# Design review: a minibinder against the Toprim domain of Mycobacterium leprae DNA topoisomerase 1

The target is the Toprim domain of DNA topoisomerase 1 from Mycobacterium leprae, an enzyme that relaxes supercoiled DNA.

Target sequence: RRLVIVESPTKARKLSGYLGSAYIVESSRGHIRDLPRTAADVPAKFKSEPWARLGVNVDADFEPLYIITPEKKSTVTELKGLLQGVDELYLATDGDREGEAIAWHLMQTLKPRVPVKRMVFHEIT

The starting binder, 89 residues in three helices: NLLSWLRRVYVWLLYKPIYRVLERYIIKHGFKKLSDKTVKKLRKAEKKVLESDLSYEEIRKEGRKIYKELLKEVAEEVEEEEEEEEEEQ

Folding the sequences together gives this model.
């Protein structure tokens, strides 16, 4: 079986209708990691840093602090669970820069131990 | 290919923090969002870097350059708006 991750639940339902039963199609529900929005999002390790609330270390070449957003923690847990039951992972987010970033964040967060492929679907029909 | 994908993602992940810093600056001065002009300039700089053969180190240097340029422009916009508000009182 193969796991396919797309950006939205609507796209996941549509793509699932086109793919056979060998595929599990799920949604990341947009971005799973982003810069912190509040101090509560900052990991304890960095809370004492003067740049931590900004999420960007301007003195270190604008090094970003990307975190799993609170509303996406359950999504990440669900995707990790599904990933354990499959033979391959497909990152099928859109081909624009936002979709590419989502695919990157999924790779970094899920740390898959199966083969991973990057796919872009331009049309569903 | 994989290298092209990694480069595109790296450039975006580096430039998004620059947007964040500029946005936080203007919000501290009572503005709601960056001007369309500023956003377009930053997107144009990002595209220029993507189309180049620059190394990752050179990409970071270009990011610092565009940040300094845009911060100066945004600071001037803030000063102009604050002067207009004072005159209207």
């Amino acid at each position: 079986r193969r796991l396919v991750i797309v950006e939205s639940p609507t796209k996941a339902r549509k793509l699932s209708g086109y793919l056979g039963s060998a595929y599990i199609v799920e949604s990341s529900r947009g971005h799973i990691r982003d810069l912190p929005r509040t101090a509560a999002d900052v990991p304890a390790k960095f809370k004492s840093e003067p740049w931590a609330r900004l999420g960007v270390n301007v003195d270190a070449d604008f090094e970003p602090l990307y975190i799993i957003t609170p509303e996406k923690k359950s999504t990440v847990t669900e995707l990790k669970g599904l990933l354990q039951g499959v033979d391959e992972l497909y990152l099928a987010t859109d081909g624009d820069r936002e979709g590419e970033a989502i695919a990157w964040h999924l790779m970094q967060t899920l740390k898959p131990r199966v083969p991973v492929k990057r796919m872009v679907f331009h049309e569903i029909t | 290919n994989l290298l092209s994908w990694l480069r595109r993602v790296y450039v975006w992940l580096l430039y998004k923090p620059i947007y964040r810093v500029l946005e936080r600056y203007i919000i501290k001065h009572g503005f709601k969002k960056l001007s369309d002009k500023t956003v377009k300039k930053l997107r144009k700089a990002e595209k220029k870097v993507l189309e180049s053969d620059l190394s990752y180190e050179e990409i970071r240097k270009e990011g610092r350059k565009i940040y300094k340029e845009l911060l100066k422009e945004v600071a001037e916009e803030v000063e102009e708006e604050e002067e207009e508000e004072e005159e209207e009182q």

The site combines hydrophobic target residues, including L35, L54, V56, V58, F62 and P64, with a helix bearing R97, E100 and W104. Target loops also contribute the acidic D34 and D61. Binder helix 1 spans the site, while helix 2 meets target R97 and helix 3 meets target D61 and F62.

Structures and outcomes alike are computed, so every verdict rests on prediction rather than experiment. Each variant is built on and compared with the baseline, the best design so far.

## 1. W5Y/Y67L

Per the model, binding after W5Y/Y67L moves downward from the baseline. Binder W5 hydrogen bonds to target E100 and packs against A103 and W104, while binder Y67 rests on target F62. Both replacements are smaller and may cover less surface, though the variant has no reliable pose to confirm this.

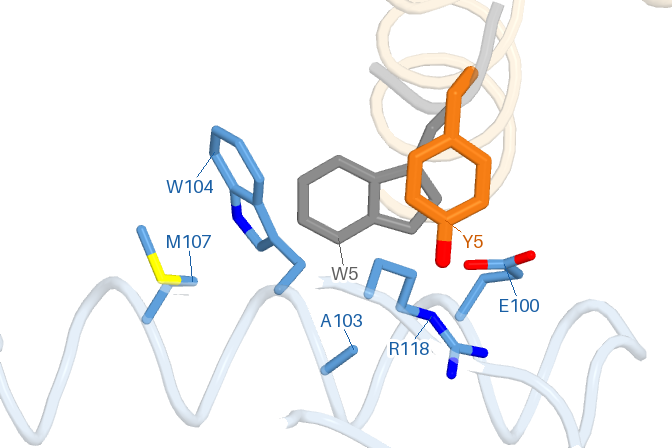
W5Y overlaid on the baseline pose near target E100, A103 and W104, with the old side chain gray, the new one orange and target residues blue. Throughout, dashed lines are the polar contacts of just the one model drawn; the description keeps to bonds found in a majority of the models.

## 2. R20H/Y67W

Adding R20H/Y67W should make binding weaker, by prediction. Binder R20 lies against target L35 and L54 and hydrogen bonds to the backbone of P36 and L54. Histidine may lack that reach, and tryptophan may crowd target F62, but the new contacts are uncertain.

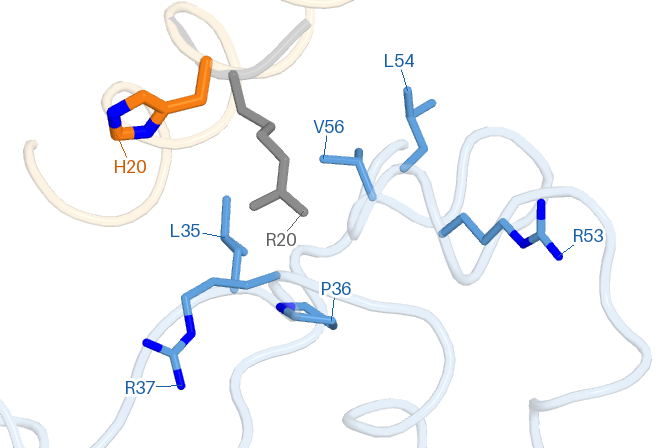
R20H beside target L35, P36 and L54.

## 3. E46G

With E46G, predicted binding suffers. Binder E46 forms a salt bridge with target R97, which glycine cannot supply. Glycine may also loosen helix 2, and without a dependable pose the two explanations cannot be separated.

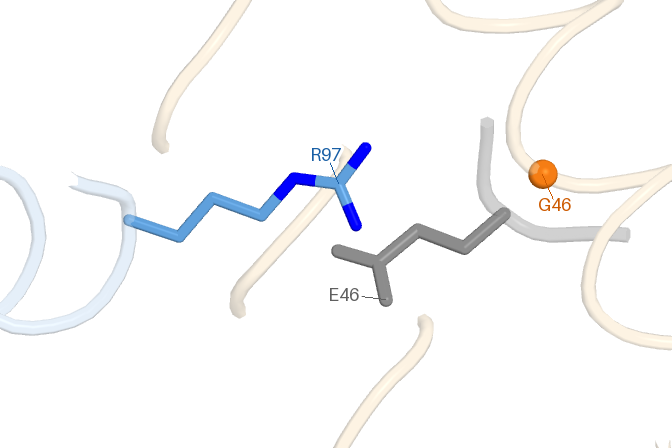
E46G beside target R97.

## 4. W5F/R8L/E46M/Y67H

W5F/R8L/E46M/Y67H: a worse binder, as modelled. Neutral side chains replace binder R8 and E46, which form salt bridges with target E100 and R97, and the rings facing target W104 and F62 shrink. Lost charge pairing is a plausible cause, but the pose is unresolved and no substitution is isolated.

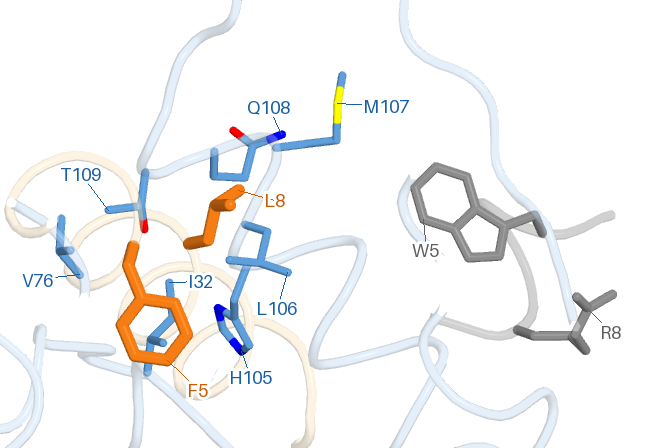
W5F and R8L overlaid on the baseline pose, with target residues including H105, M107 and Q108.

## 5. R43P/E46R

Once R43P/E46R is in the sequence, affinity is expected to be lower. Removing binder R43 takes one positive charge away from target R97, but E46R puts another where the salt bridge was. Proline may also distort helix 2. Both readings rest on the baseline, since the variant cannot be placed reliably.

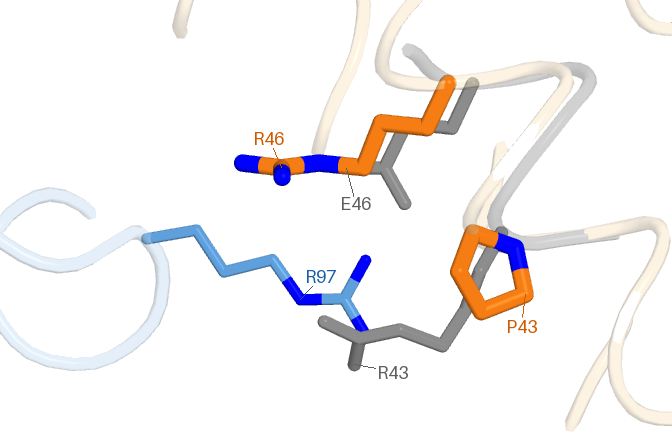
E46R and R43P overlaid on the baseline pose near target R97.

## 6. R24F/R64H

Judged against the baseline, the R24F/R64H variant's predicted hold is neither firmer nor looser. In the baseline, binder R24 leans on target L54 and binder R64 pairs with target D61. The variant's contacts are too uncertain to explain the tolerance, and it is not carried forward.

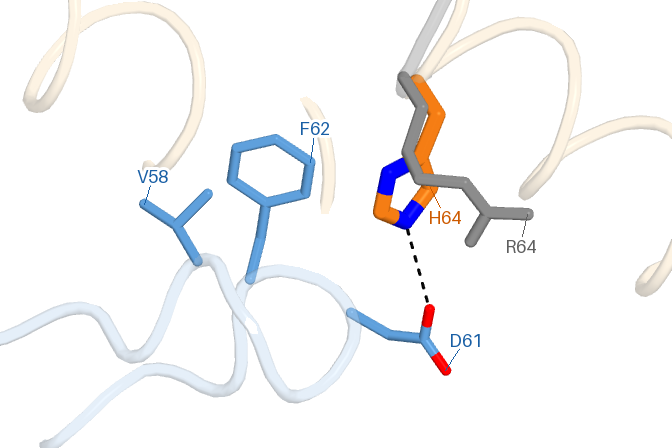
R64H beside target V58, D61 and F62.

## 7. Y67W

Per the model, Y67W alone moves binding downward. Binder Y67 packs against target F62, and although no trustworthy pose emerges for tryptophan, the result suggests that a larger ring fits this spot less well.

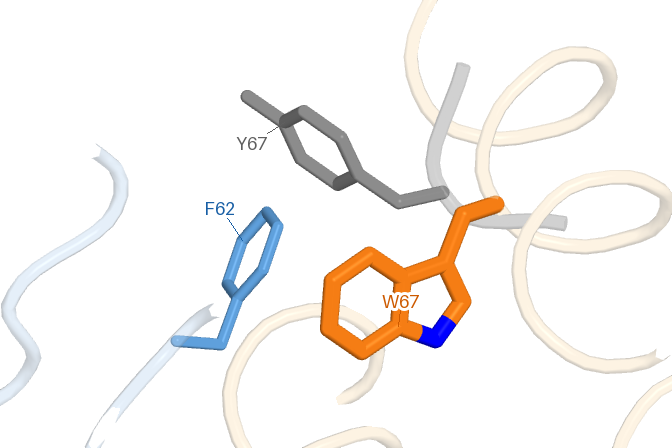
Y67W overlaid on the baseline pose near target F62.

## 8. W12Y/R60K

Adding W12Y/R60K is predicted to make binding tighter. Binder W12 packs against target R97 and E98, whereas Y12 meets R97 and A101. Binder K60 still touches target D61 but lacks the salt bridge that R60 makes. Tyrosine may sit better against the target helix, though either substitution could be responsible. Both enter the baseline.

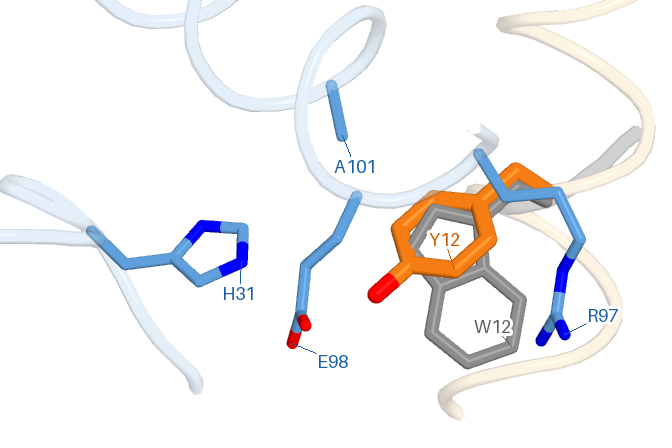
W12Y beside target R97, E98 and A101.

## 9. R20P/R64I

With R20P/R64I, modelled binding suffers badly, and no clear pose remains. The new side chains cannot reproduce binder R20's hydrogen bonds to the target backbone or binder R64's salt bridge with target D61. Proline may additionally bend helix 1, which carries most of the interface.

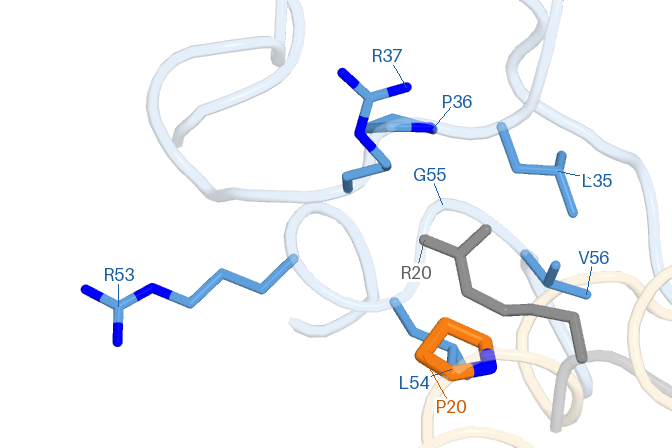
R20P overlaid on the baseline pose near target L35, P36 and L54.

## 10. R8W/R20H/V21I/R24Y

R8W/R20H/V21I/R24Y: a far worse binder, by prediction. Binder R8 pairs with target E100, binder R20 and R24 hydrogen bond to the target backbone, and binder V21 sits among target L54, V56, V58 and F62. Losing the arginines' polar reach or crowding the valine's space could each matter, but the variant's placement is unknown.

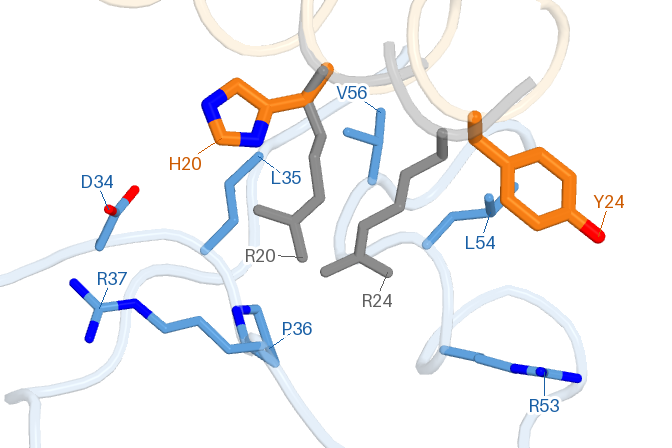
R20H and R24Y beside target L35, P36, R53 and L54.

## 11. P17L

Once P17L is in the sequence, computed affinity is much higher. Binder P17 contacts target V56 and P64; leucine keeps both and reaches target L35. Binder L14 also gains packing against target F62. Leucine probably fills this hydrophobic patch more fully, and it restores a backbone NH that may steady helix 1. P17L joins the baseline.

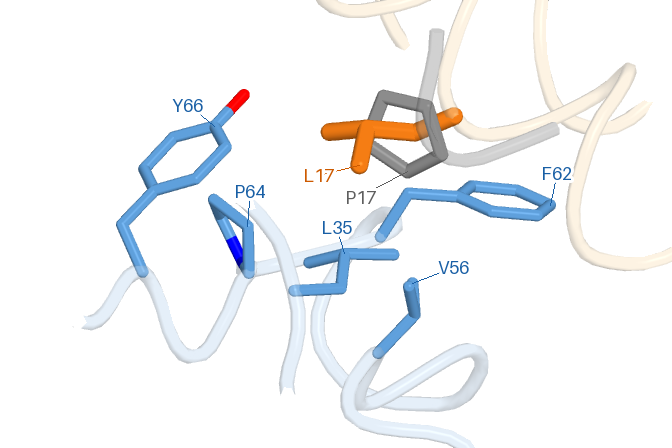
P17L among target L35, V56, F62 and P64.

## 12. L17M/R20V/V21Y/K60Y

Against the baseline, the L17M/R20V/V21Y/K60Y variant's predicted hold is much looser. Binder R20 now forms a salt bridge with target D34, which valine cannot keep, and tyrosine may be too large for binder V21's hydrophobic seat. The side chains facing target P64 and D61 change too, and with no settled pose the cause stays open.

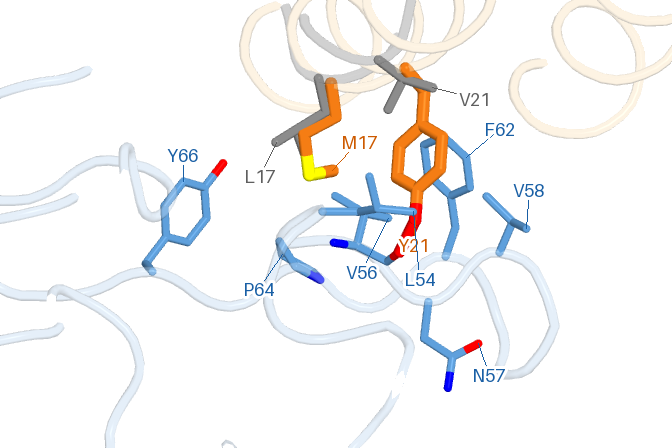
V21Y and L17M beside target L54, V56, V58, F62 and P64.

## 13. Y12F

Per the model, binding after Y12F moves sharply downward. In this baseline, binder Y12 packs against target R97, E98 and A101, whereas F12 retains only R97. The sole chemical difference is a hydroxyl, so a polar group may help seat the ring among these charged residues. No specific hydrogen bond from that hydroxyl accounts for so large a loss.

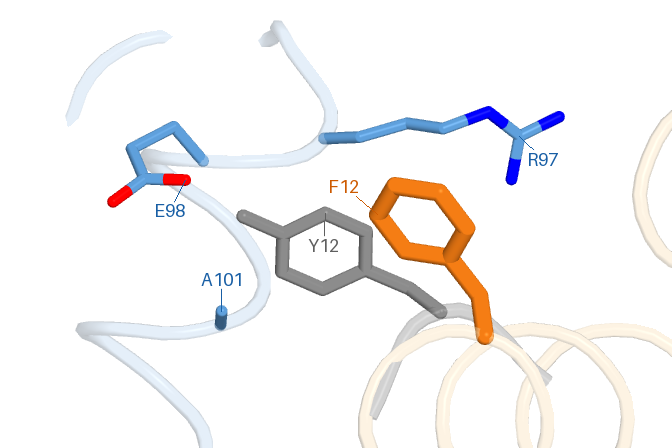
Y12F beside target R97, E98 and A101.

## 14. L6I/L13R/E46K/K60R

Adding L6I/L13R/E46K/K60R is expected to make binding far weaker. L13R puts a charge where leucine packs against target W104, and E46K turns the partner of target R97 into a like charge. L6I, at the edge of target W104, and K60R, beside target D61, are chemically milder, but the uncertain pose leaves each one's share unknown.

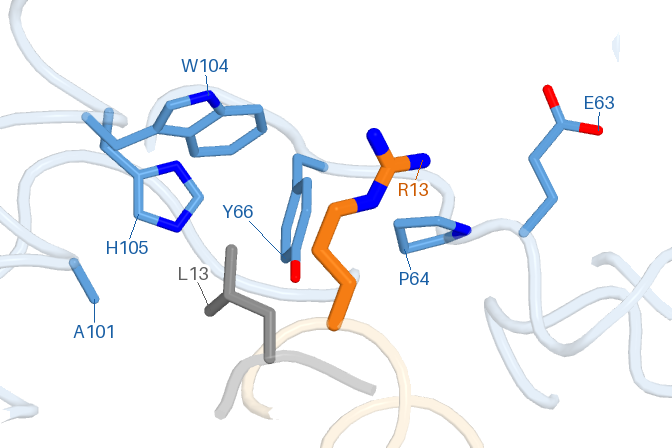
L13R overlaid on the baseline pose near target Y66, W104 and H105.

## 15. L2M/W5F/Y15M/K16D

With L2M/W5F/Y15M/K16D, predicted binding improves. Binder F5 gives up tryptophan's hydrogen bond to target E100, keeps the packing against E100, A103 and W104, and adds R118. Binder M2 brushes target M107, V116 and R118, where leucine has no lasting contact. Binder position 16 trades a faint touch on target H31 for one on R97, and position 15 stays off the interface.

Meanwhile, binder Y12 gains a backbone hydrogen bond with target R97 and shifts its packing from A101 to E100. Broader coverage and an acid near target R97 may both help, though neither is isolated. All four substitutions are carried forward.

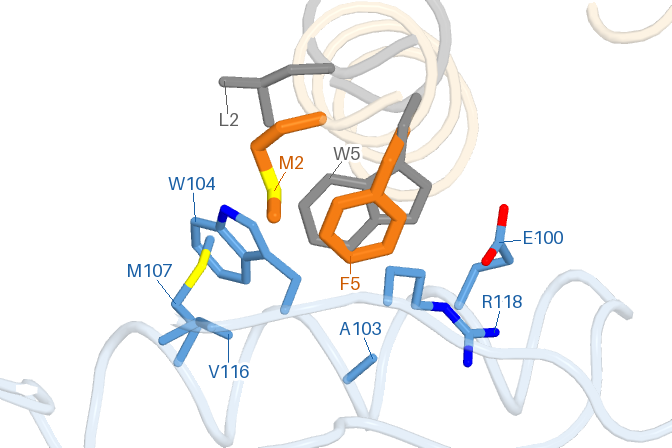
W5F and L2M beside target E100, W104, M107, V116 and R118.

## 16. E83G

E83G: essentially no change in predicted binding. Binder position 83 lies near the end of helix 3, and neither residue there makes steady contact with the target, which fits the result. The baseline keeps E83.

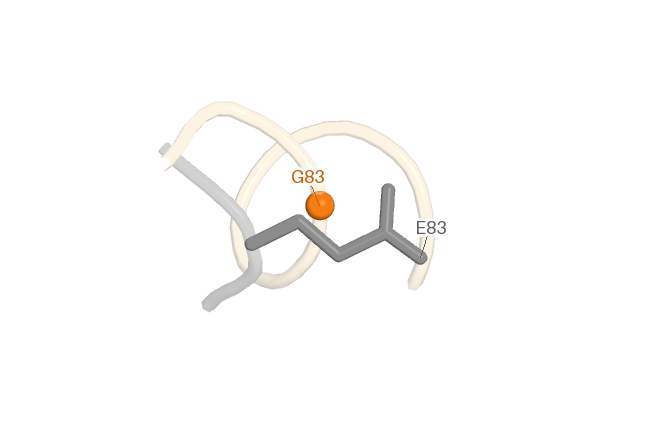
E83G, with no target residue near enough to draw.

## 17. L13Y/D16L/L17V/R64K

Once L13Y/D16L/L17V/R64K is in the sequence, modelled affinity is much lower. Binder L17 spans target L35, V56, F62 and P64, and the shorter valine may underfill that patch. The other substitutions add bulk at target W104, remove an acid near R97 and alter the partner of D61. No reliable pose distinguishes these effects.

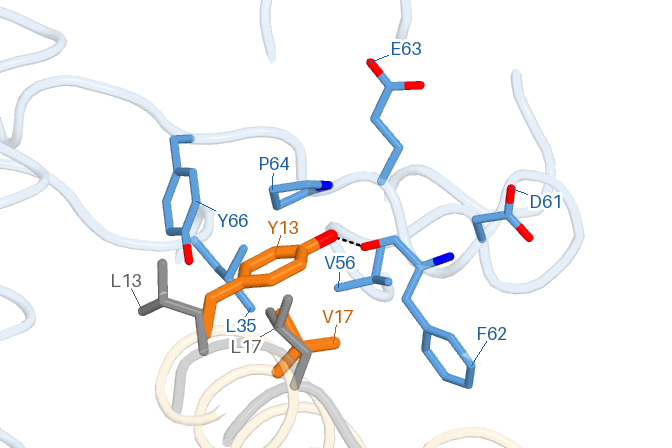
L17V and L13Y beside target L35, V56, F62, P64 and Y66.

## 18. Y12W/I18W/E46D/R64H

Judged against the baseline, the Y12W/I18W/E46D/R64H variant's computed hold is far looser. Binder W12 still packs against target R97 and E100 but lacks the backbone hydrogen bond. Binder D46 loses the salt bridge to target R97, probably through shorter reach. Binder H64 exchanges the salt bridge with target D61 for a hydrogen bond to its backbone and packing against D61 and F62.

Binder W18 keeps isoleucine's contact with target F62, while binder L14 and L17 lose theirs, suggesting crowding. Binder F5 also loses target W104. New packing by binder M2 on target V116 and K117, and by binder L6 on target W104, apparently does not compensate.

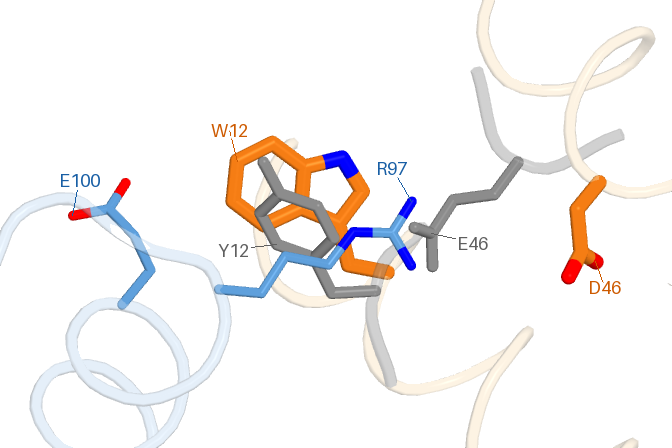
Y12W and E46D beside target R97 and E100.

## The resulting design and what the target favors

The best design is variant 15, which carries L2M/W5F/W12Y/Y15M/K16D/P17L/R60K and is predicted to bind far better than the start.

Final sequence: NMLSFLRRVYVYLLMDLIYRVLERYIIKHGFKKLSDKTVKKLRKAEKKVLESDLSYEEIKKEGRKIYKELLKEVAEEVEEEEEEEEEEQ

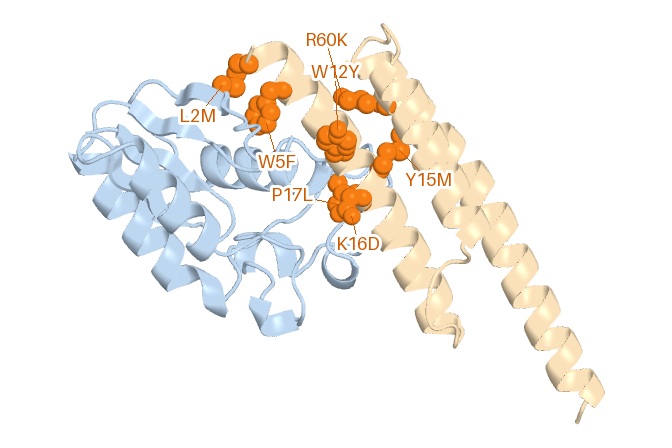
The whole final complex, with the target pale blue, the binder pale orange and side chains that differ from the start as orange spheres.

The predictions favor a hydrophobic face along binder helix 1. Binder F5, V9 and L13 cover target W104, while binder L14, L17, I18 and V21, joined by Y67, gather around target F62. Single substitutions give the clearest binder preferences: leucine over proline at 17, tyrosine over phenylalanine at 12, glutamate over glycine at 46 and tyrosine over tryptophan at 67.

Around that face, the favored design pairs long charged side chains with the target: binder R8 with target E100, R20 with D34, E46 with R97 and R64 with D61. The D61 pairing appears the most negotiable, since R24F/R64H is tolerated and R60K loses a salt bridge within an improved variant.

Grouped substitutions argue, less firmly, against proline within the contacting helices, extra bulk at binder positions 13, 18 and 21, replacing binder R20, and a positive charge at binder position 46 facing target R97.